# Nanobody design against a Streptomyces DUF6233 domain-containing protein

Target, the DUF6233 domain-containing protein: MTSDLEKNRALAAWLEYQLRLTRERIRELAAQEDQQLRARQRARAEQAWALQPGRSAAVSLLHRGGCTLYKGSHKGYLDRPAALLALAEPGVEPCEICRPETGLTAPDGAPQDGQAGDDGFAPA

Starting nanobody, numbered sequentially rather than by an antibody scheme: QVQLQESGGGLVQAGGSLRLSCAASGSIDHLYITTWYRQAPGKQREWVATMSSRGGTRYASSVEGRFTLSRDNAKNTVYLQMNSLKPEDTAVYYCNLFYGSTEYWGQGTQVTVSS

The predicted pose of the binder on its target:
Amino acid sequence: MTSDLEKNRALAAWLEYQLRLTRERIRELAAQEDQQLRARQRARAEQAWALQPGRSAAVSLLHRGGCTLYKGSHKGYLDRPAALLALAEPGVEPCEICRPETGLTAPDGAPQDGQAGDDGFAPA
Amino acid sequence: QVQLQESGGGLVQAGGSLRLSCAASGSIDHLYITTWYRQAPGKQREWVATMSSRGGTRYASSVEGRFTLSRDNAKNTVYLQMNSLKPEDTAVYYCNLFYGSTEYWGQGTQVTVSS
């Protein structure tokens, strides 16, 4: 006959085991969510454009998202209509290496980075 | 840092007009590009119109001819004049500003068009 003390020690051990399993599951799920977020951010950058401002009167450069010649960190992106307007400005030129203008031939109505269920446009 | 404030939303009957404003606080001394998006309940956010600081514009086909962008650079404000409004224009309208290398977002303003 197991004492009440022994029964409660066994229960505590079982609960500790379950807690460890649950914490491990939480860590796995959190890592998966982070990886999915990073993958969405990379996909958005690949379907978008970035503007590297020129210093003072210097020419600004338009890059495709993800261009390795972009100096600095990416803090925002242009969608297609905005990239087209940026290229029309007299102080903006396309990057000669990533050739961002080649990605701007798609029709205006094409889906933006905000594909179904994507909240990449949402304010925080 | 730049902060945006949208205003001008409200309730209007079909066929009516509203003018939305997107006012930027802070110093704006370079090319900026303002984009309006809208999102109806249960739907994806959709591009509406884009204007550069030098006045170039592009419009979604669903609003072209009815909506007009304008700007007041002295006030750092872009306006969206919405005419001939339809119930399907009902949405929260968001202002996006691209300035320097950074995107800024407003909090949104509700537009409701009743039949």
């Amino acid at each position: 006959m197991t004492s009440d003390l022994e029964k409660n020690r066994a229960l505590a051990a079982w609960l500790e085991y379950q807690l460890r399993l649950t914490r491990e599951r939480i860590r796995e799920l959190a890592a998966q969510e982070d990886q999915q977020l990073r993958a969405r951010q990379r996909a958005r950058a690949e379907q978008a454009w970035a503007l590297q401002p020129g210093r003072s009167a210097a020419v600004s450069l338009l890059h495709r998202g993800g261009c390795t010649l972009y100096k600095g960190s990416h803090k925002g992106y242009l969608d297609r209509p905005a990239a087209l307007l940026a290229l029309a400005e007299p102080g903006v030129e396309p990057c000669e290496i990533c050739r961002p203008e080649t990605g701007l031939t798609a029709p205006d109505g094409a889906p933006q980075d905000g594909q179904a269920g994507d909240d990449g446009f949402a304010p925080a | 840092q730049v902060q945006l404030q949208e205003s001008g939303g409200g309730l209007v009957q079909a066929g009516g007009s509203l003018r939305l404003s997107c006012a930027a606080s802070g110093s704006i001394d370079h090319l900026y590009i303002t984009t309006w998006y809208r999102q109806a309940p249960g739907k994806q956010r959709e591009w509406v119109a884009t204007m550069s600081s030098r006045g170039g514009t592009r419009y979604a086909s669903s609003v072209e001819g009815r909506f007009t962008l304008s700007r007041d650079n002295a006030k750092n404000t872009v306006y969206l004049q919405m005419n001939s409004l339809k119930p399907e224009d009902t949405a929260v309208y968001y202002c996006n500003l691209f300035y320097g290398s950074t995107e800024y977002w407003g909090q949104g303003t509700q537009v409701t068009v009743s039949s």

All structures and binding effects described here were computed, not measured.

## Round 1: T57I+E103Y

In this binder, T57I+E103Y was predicted to reduce binding sharply, so the starting design remained the current lead. CDR2's T57 had only grazed target L85. CDR3's E103 had formed a salt bridge with target R44, lain against G76 and Y77, and hydrogen-bonded to the Y77 backbone. Tyrosine lacks the charge for that bridge, but the variant had no reliable pose to show what went wrong.

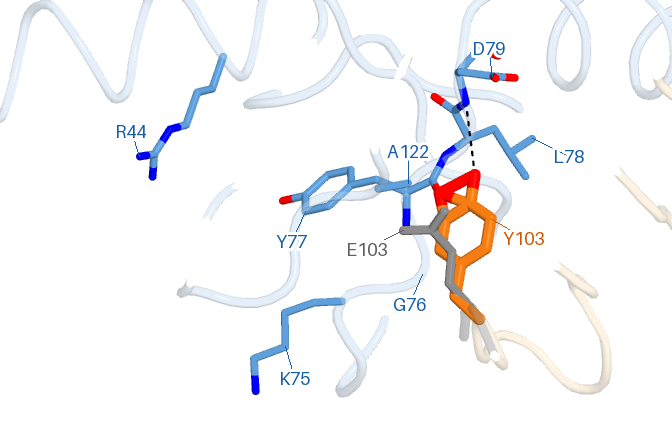
E103Y near target R44, G76 and Y77, with the old side chain gray, the new one orange and target residues blue. Each close-up shows one of several predicted models, with close polar atoms joined by dashes; the text goes by what most predictions agree on, which may be fewer bonds.

## Round 2: T35A+R54N

The T35A+R54N variant was predicted to bind about as well as the current lead and was not kept. Binder T35 had scarcely reached target D79. In CDR2, N54 gave up arginine's salt bridge with target E89 but hydrogen-bonded to the A88 backbone and, through its own backbone, to E89. These bonds may have offset both the lost bridge and CDR3's lost hydrogen bonds to target G76 and Y77.

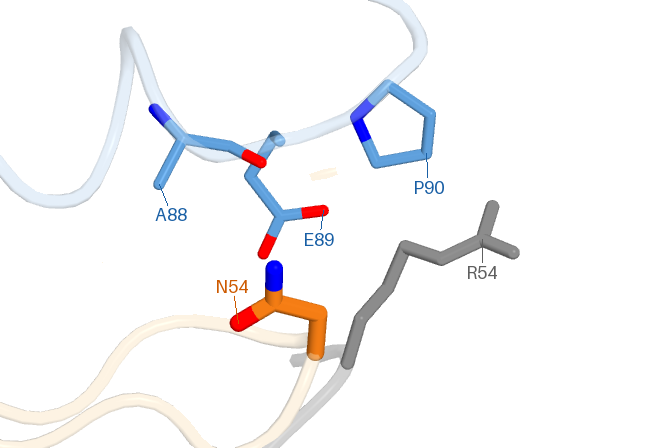
R54N beside target A88, E89 and P90.

## Round 3: R58Q+F98D+G100L

For R58Q+F98D+G100L, predicted binding deteriorated greatly, and the mutations were dropped. No dependable pose emerged. Binder R58 had rested on target P81, L84 and L85, while G100 was peripheral. CDR3's F98 had nestled against target L51, G76, Y77 and L78, a largely nonpolar patch where aspartate would plausibly be costly to bury.

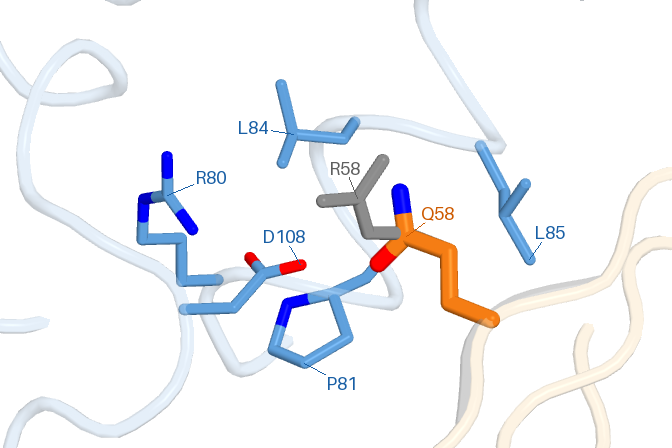
R58Q near target R80, P81, L85 and D108, with the variant laid onto the earlier pose.

## Round 4: L31D+F98Y

L31D+F98Y lowered predicted binding steeply and was set aside, with no trustworthy pose. CDR1's L31 had leaned on target E89, so aspartate there risked repulsion. Tyrosine kept the ring at binder position 98 but added a hydroxyl that the nonpolar patch may not have accommodated. Either mutation could have been responsible.

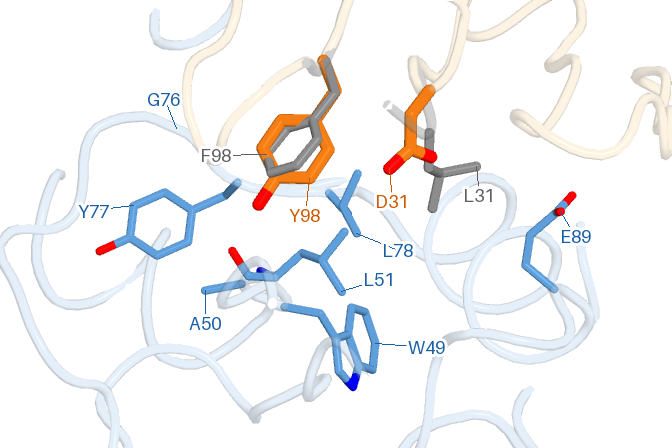
F98Y and L31D near target L51, Y77, L78 and E89, with the variant laid onto the earlier pose.

## Round 5: S101E+E103T

With S101E+E103T, modelled binding came out about the same, and the current lead stood. Binder E101 kept serine's backbone hydrogen bond with target G76 and added bonds to Y70 and S73. Binder T103 still touched target G76 but lost the R44 salt bridge and the Y77 contacts. The bridge therefore looked dispensable, at least with new polar contacts nearby.

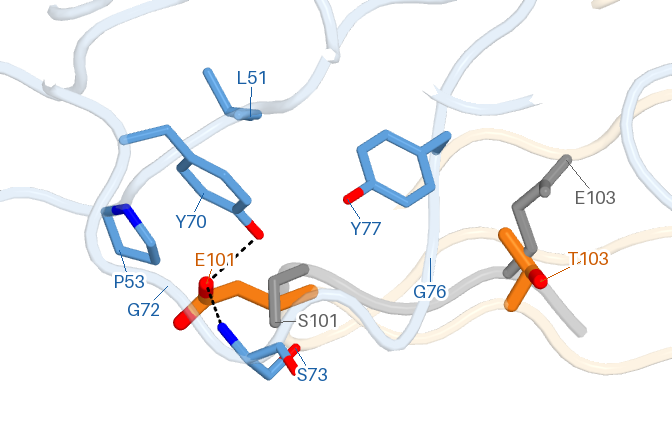
S101E and E103T near target Y70, S73, G76 and Y77.

## Round 6: R58E+T102H

For R58E+T102H, predicted binding improved, and the variant became the current lead. Binder R58 had bridged to target D108 but also sat near the like-charged R80. Glutamate gave up the bridge and the L84 contact, stayed on P81 and L85, and presumably relieved the repulsion. In CDR3, H102 traded threonine's contact with target K75 for packing on H74 and a hydrogen bond to its backbone. Neither mutation was tested alone.

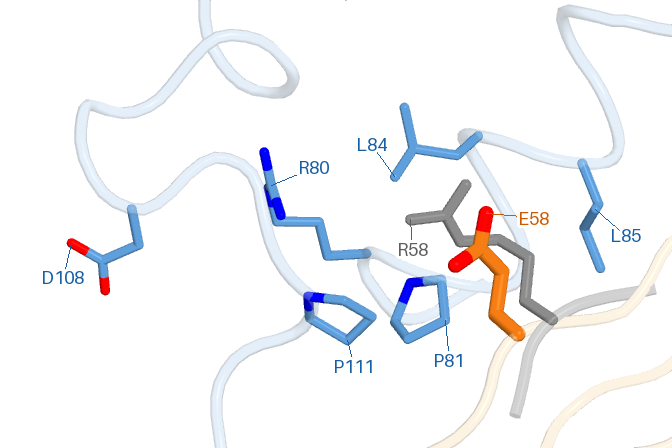
R58E near target R80, P81, L85 and D108.

## Round 7: L31P+F98W

In this binder, L31P+F98W was predicted to weaken binding drastically and was not adopted. The model found no convincing placement. Proline may have distorted CDR1 where leucine had met target E89, or tryptophan may have been too large for the space between target L51 and L78.

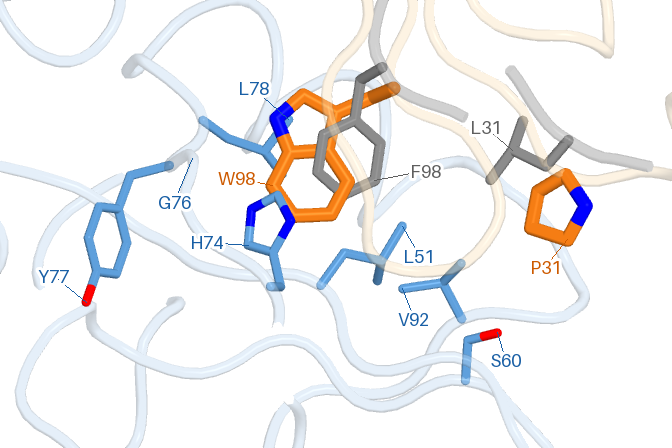
F98W and L31P near target L51, Y77, L78 and V92, with the variant laid onto the earlier pose.

## Round 8: L31I+S101G

The L31I+S101G variant was expected to bind much like the current lead, which stayed in place. Binder I31 only brushed target E89 and its surroundings. Binder G101 lost serine's hydrogen bond to the target L51 backbone but kept the backbone bond with G76, which needs no side chain. Binder I33 reached target L78 and binder S53 bonded to E89, perhaps balancing that loss and the loss of H102's bond to the target H74 backbone.

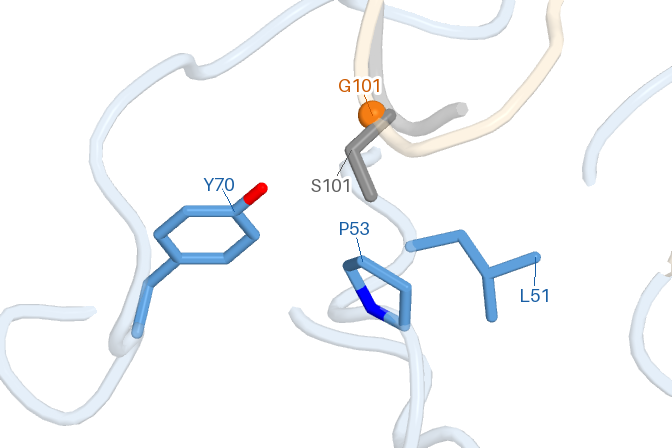
S101G near target L51, P53 and Y70.

## Round 9: G56R+H102E+E103S

For G56R+H102E+E103S, computed binding fell a long way, and the variant was discarded. CDR2's R56 gained contact with target A88, but CDR3 loosened. Binder E102 touched target K75 instead of H74, S103 had no salt bridge to target R44, and S101 lost its backbone bond with target G76. Since round 5 had tolerated losing the bridge, the combined losses seemed the likelier cause.

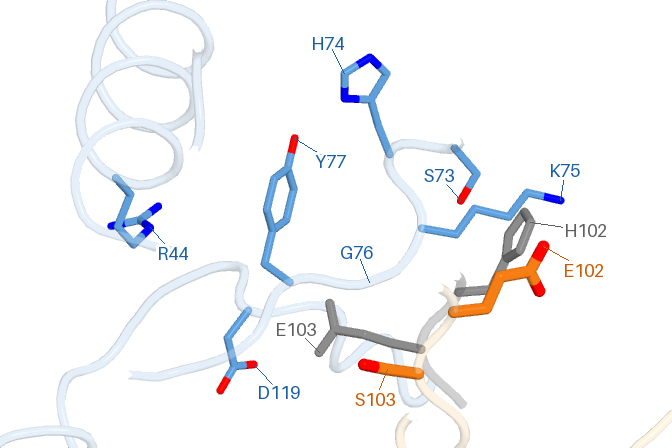
E103S and H102E near target R44, H74, K75 and G76.

## Round 10: R54N+S101Q

R54N+S101Q cut predicted binding severely, leaving the current lead unchanged and yielding no credible pose. R54N had been tolerated in round 2, which cast suspicion on glutamine replacing binder S101 beside target L51 and G76. However, the similarly sized glutamate had fitted there in round 5, and both precedents came from an earlier lead, so the cause remained unclear.

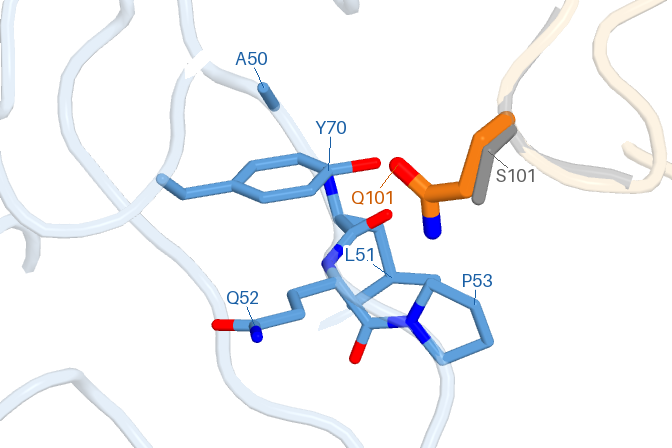
S101Q near target L51, P53 and Y70, with the variant laid onto the earlier pose.

## Round 11: L31F+F98E+S101G

The L31F+F98E+S101G variant was predicted to bind far worse and was dropped. It docked differently: binder E98 formed salt bridges with target R40 and R44, F31 met target Q47 and W49, and G101 had no lasting contact. S101G had been tolerated in round 8, pointing to the other mutations. The new charge pairs apparently could not replace F98's nonpolar packing.

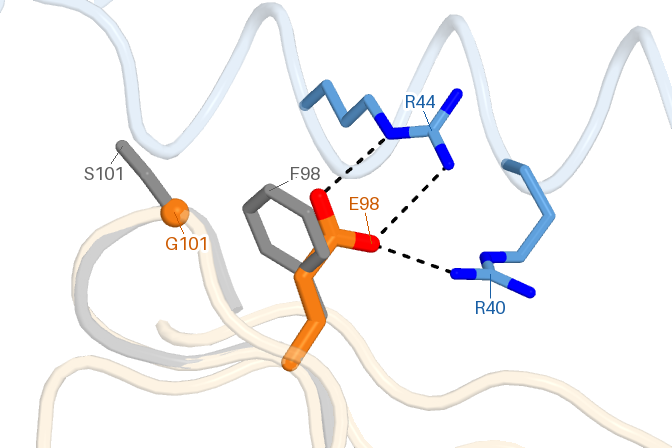
F98E and S101G with target R40 and R44, the old binder laid onto the new pose.

## Round 12: R54F+S101R+E103D

For R54F+S101R+E103D, predicted binding worsened greatly, and nothing was carried forward. No pose was reliable, so the explanations were tentative. Phenylalanine at binder position 54 could not pair with target E89, arginine at 101 added bulk and charge near target L51, and aspartate at 103 shortened the reach toward target R44.

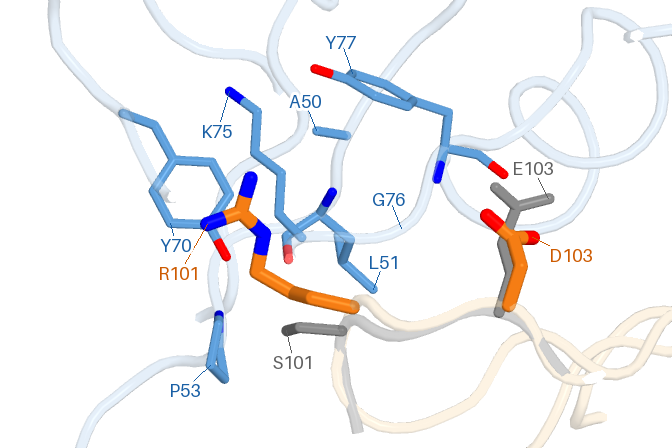
S101R and E103D near target L51, Y70, G76 and Y77, with the variant laid onto the earlier pose.

## Round 13: T35Y+S52H+E58L

In this binder, T35Y+S52H+E58L caused a large predicted loss of binding and was rejected. The variant could not be placed with confidence. Binder T35 had skimmed target A82, and S52 had fitted against target L85 while hydrogen-bonding to E89. Rings at those positions may have crowded the target helix, while leucine at binder position 58 removed the negative charge near target R80.

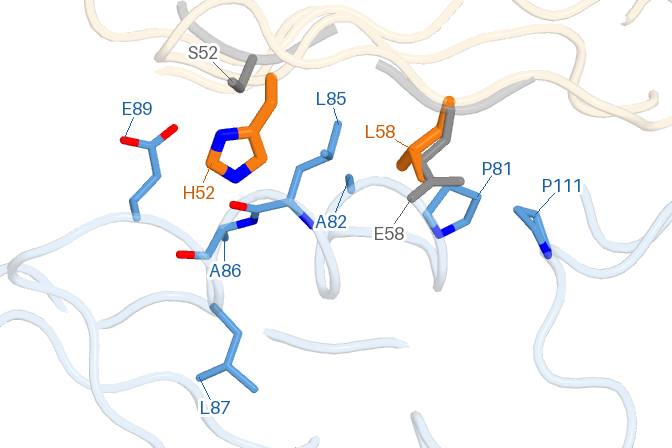
S52H and E58L near target P81, L85 and E89, with the variant laid onto the earlier pose.

## Round 14: E58R+F98L

The E58R+F98L variant was modelled as binding worse, so the current lead was retained. Binder R58 regained target L84 but not the D108 salt bridge. Binder L98 still touched target L51, G76 and L78 but missed Y77, and H102 lost its bond to the target H74 backbone. Leucine seemed a partial substitute for phenylalanine, though reversing the charge at 58 could also have explained the decline.

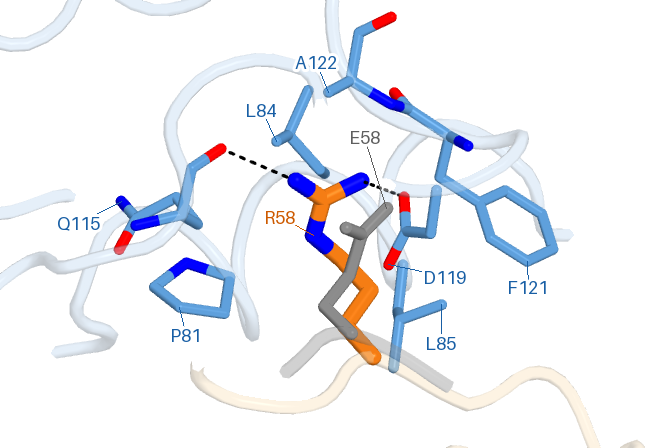
E58R near target P81, L84 and L85.

## Round 15: I33L+T50P

For I33L+T50P, predicted binding stayed about level, and neither mutation was kept. The pose changed. CDR1's L33 left target A82, held A86 and reached E89, adding a hydrogen bond from its own backbone. Binder P50 retained target A82 and L85 but lost P81. This helix face seemed to accept more than one arrangement of nonpolar side chains.

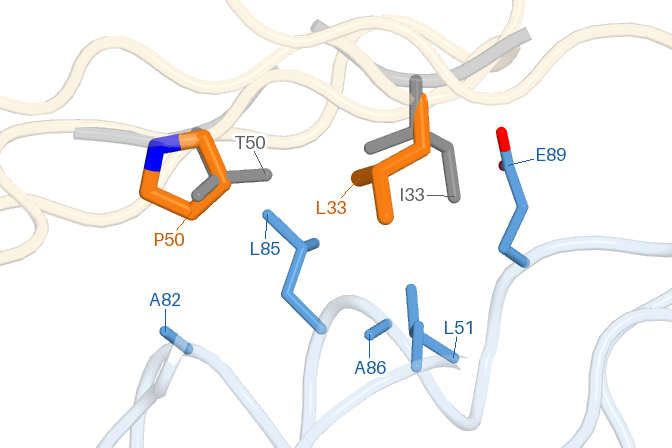
I33L and T50P near target A82, L85, A86 and E89, with the old binder laid onto the new pose.

## Round 16: L31I+G100R+S101G

L31I+G100R+S101G boosted predicted binding and became the current lead. Round 8 had tested the same variant without G100R to little effect, so arginine made the difference in this background. Yet binder R100 only grazed target P53 and G54, too little to explain the gain. Its effect may have been indirect: binder H30 now met target P53, and binder S52 and S53 gained contacts with target E89. Binder I31 stayed on E89, and G101 kept the backbone bond with target G76.

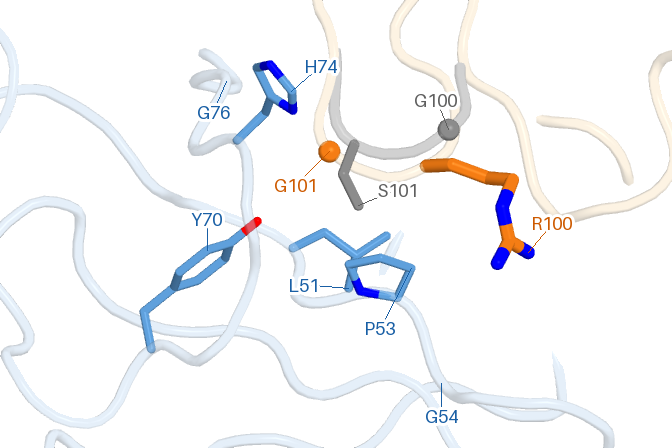
S101G and G100R near target L51, P53, G54 and G76.

## Round 17: S52N+S53N+G101S

The S52N+S53N+G101S variant was predicted to bind worse and was not kept. Both CDR2 asparagines touched target E89 but lost the serines' side-chain hydrogen bonds to it, and binder R54 lost its bond to the target A88 backbone. New bonds from binder N52 to the target L85 backbone, and from S101 to target L51 and Y70, apparently did not compensate.

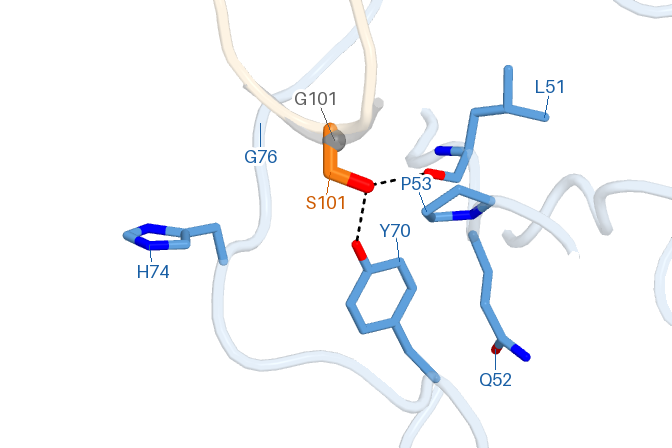
G101S near target L51, Y70 and G76.

## The best design

The round 16 design, carrying L31I+R58E+G100R+S101G+T102H, was the best overall. It was predicted to bind far better than the start, with moderate confidence in its interface.

Final sequence: QVQLQESGGGLVQAGGSLRLSCAASGSIDHIYITTWYRQAPGKQREWVATMSSRGGTEYASSVEGRFTLSRDNAKNTVYLQMNSLKPEDTAVYYCNLFYRGHEYWGQGTQVTVSS

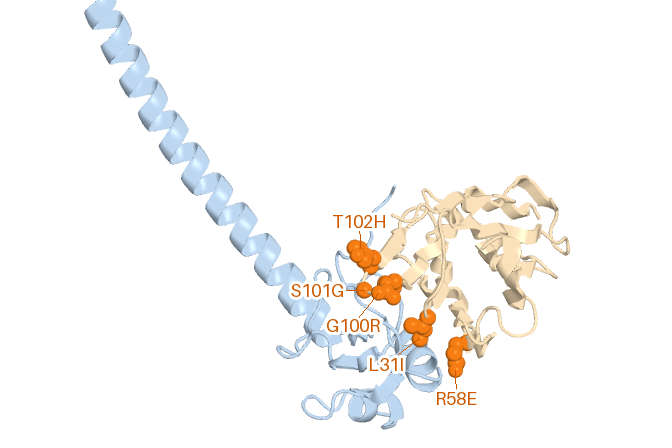
The final complex, with the target pale blue, the binder pale orange and side chains that differ from the start as orange spheres.

## What the predictions favor

The predictions favored phenylalanine at binder position 98, against target L51, G76, Y77 and L78. Every variant that replaced it fared worse, although each carried other mutations. Nearby, they favored a CDR3 backbone bond from position 101 to target G76, for which glycine sufficed, with H102 on target H74 and R100 at the edge. Binder E103 paired with target R44 and was exchanged without a predicted loss only alongside S101E.

On the target helix from P81 to A88, the preferred designs used compact packing from binder I33 and T50, with E58 on L85, plausibly suited to the nearby R80. Around target E89, they used aliphatic I31, small hydrogen-bond donors at binder 52 and 53, and a polar residue at 54. The framework contributed too, though it was never varied: binder Y37 bonded to target D79, W47 covered P81, and R45 and W105 met F121.

The changes to avoid, all inferred from combined mutations, were charge or extra bulk at binder 98, aspartate, proline or a ring at 31, larger side chains at 52 and 53, and stripping several CDR3 contacts at once.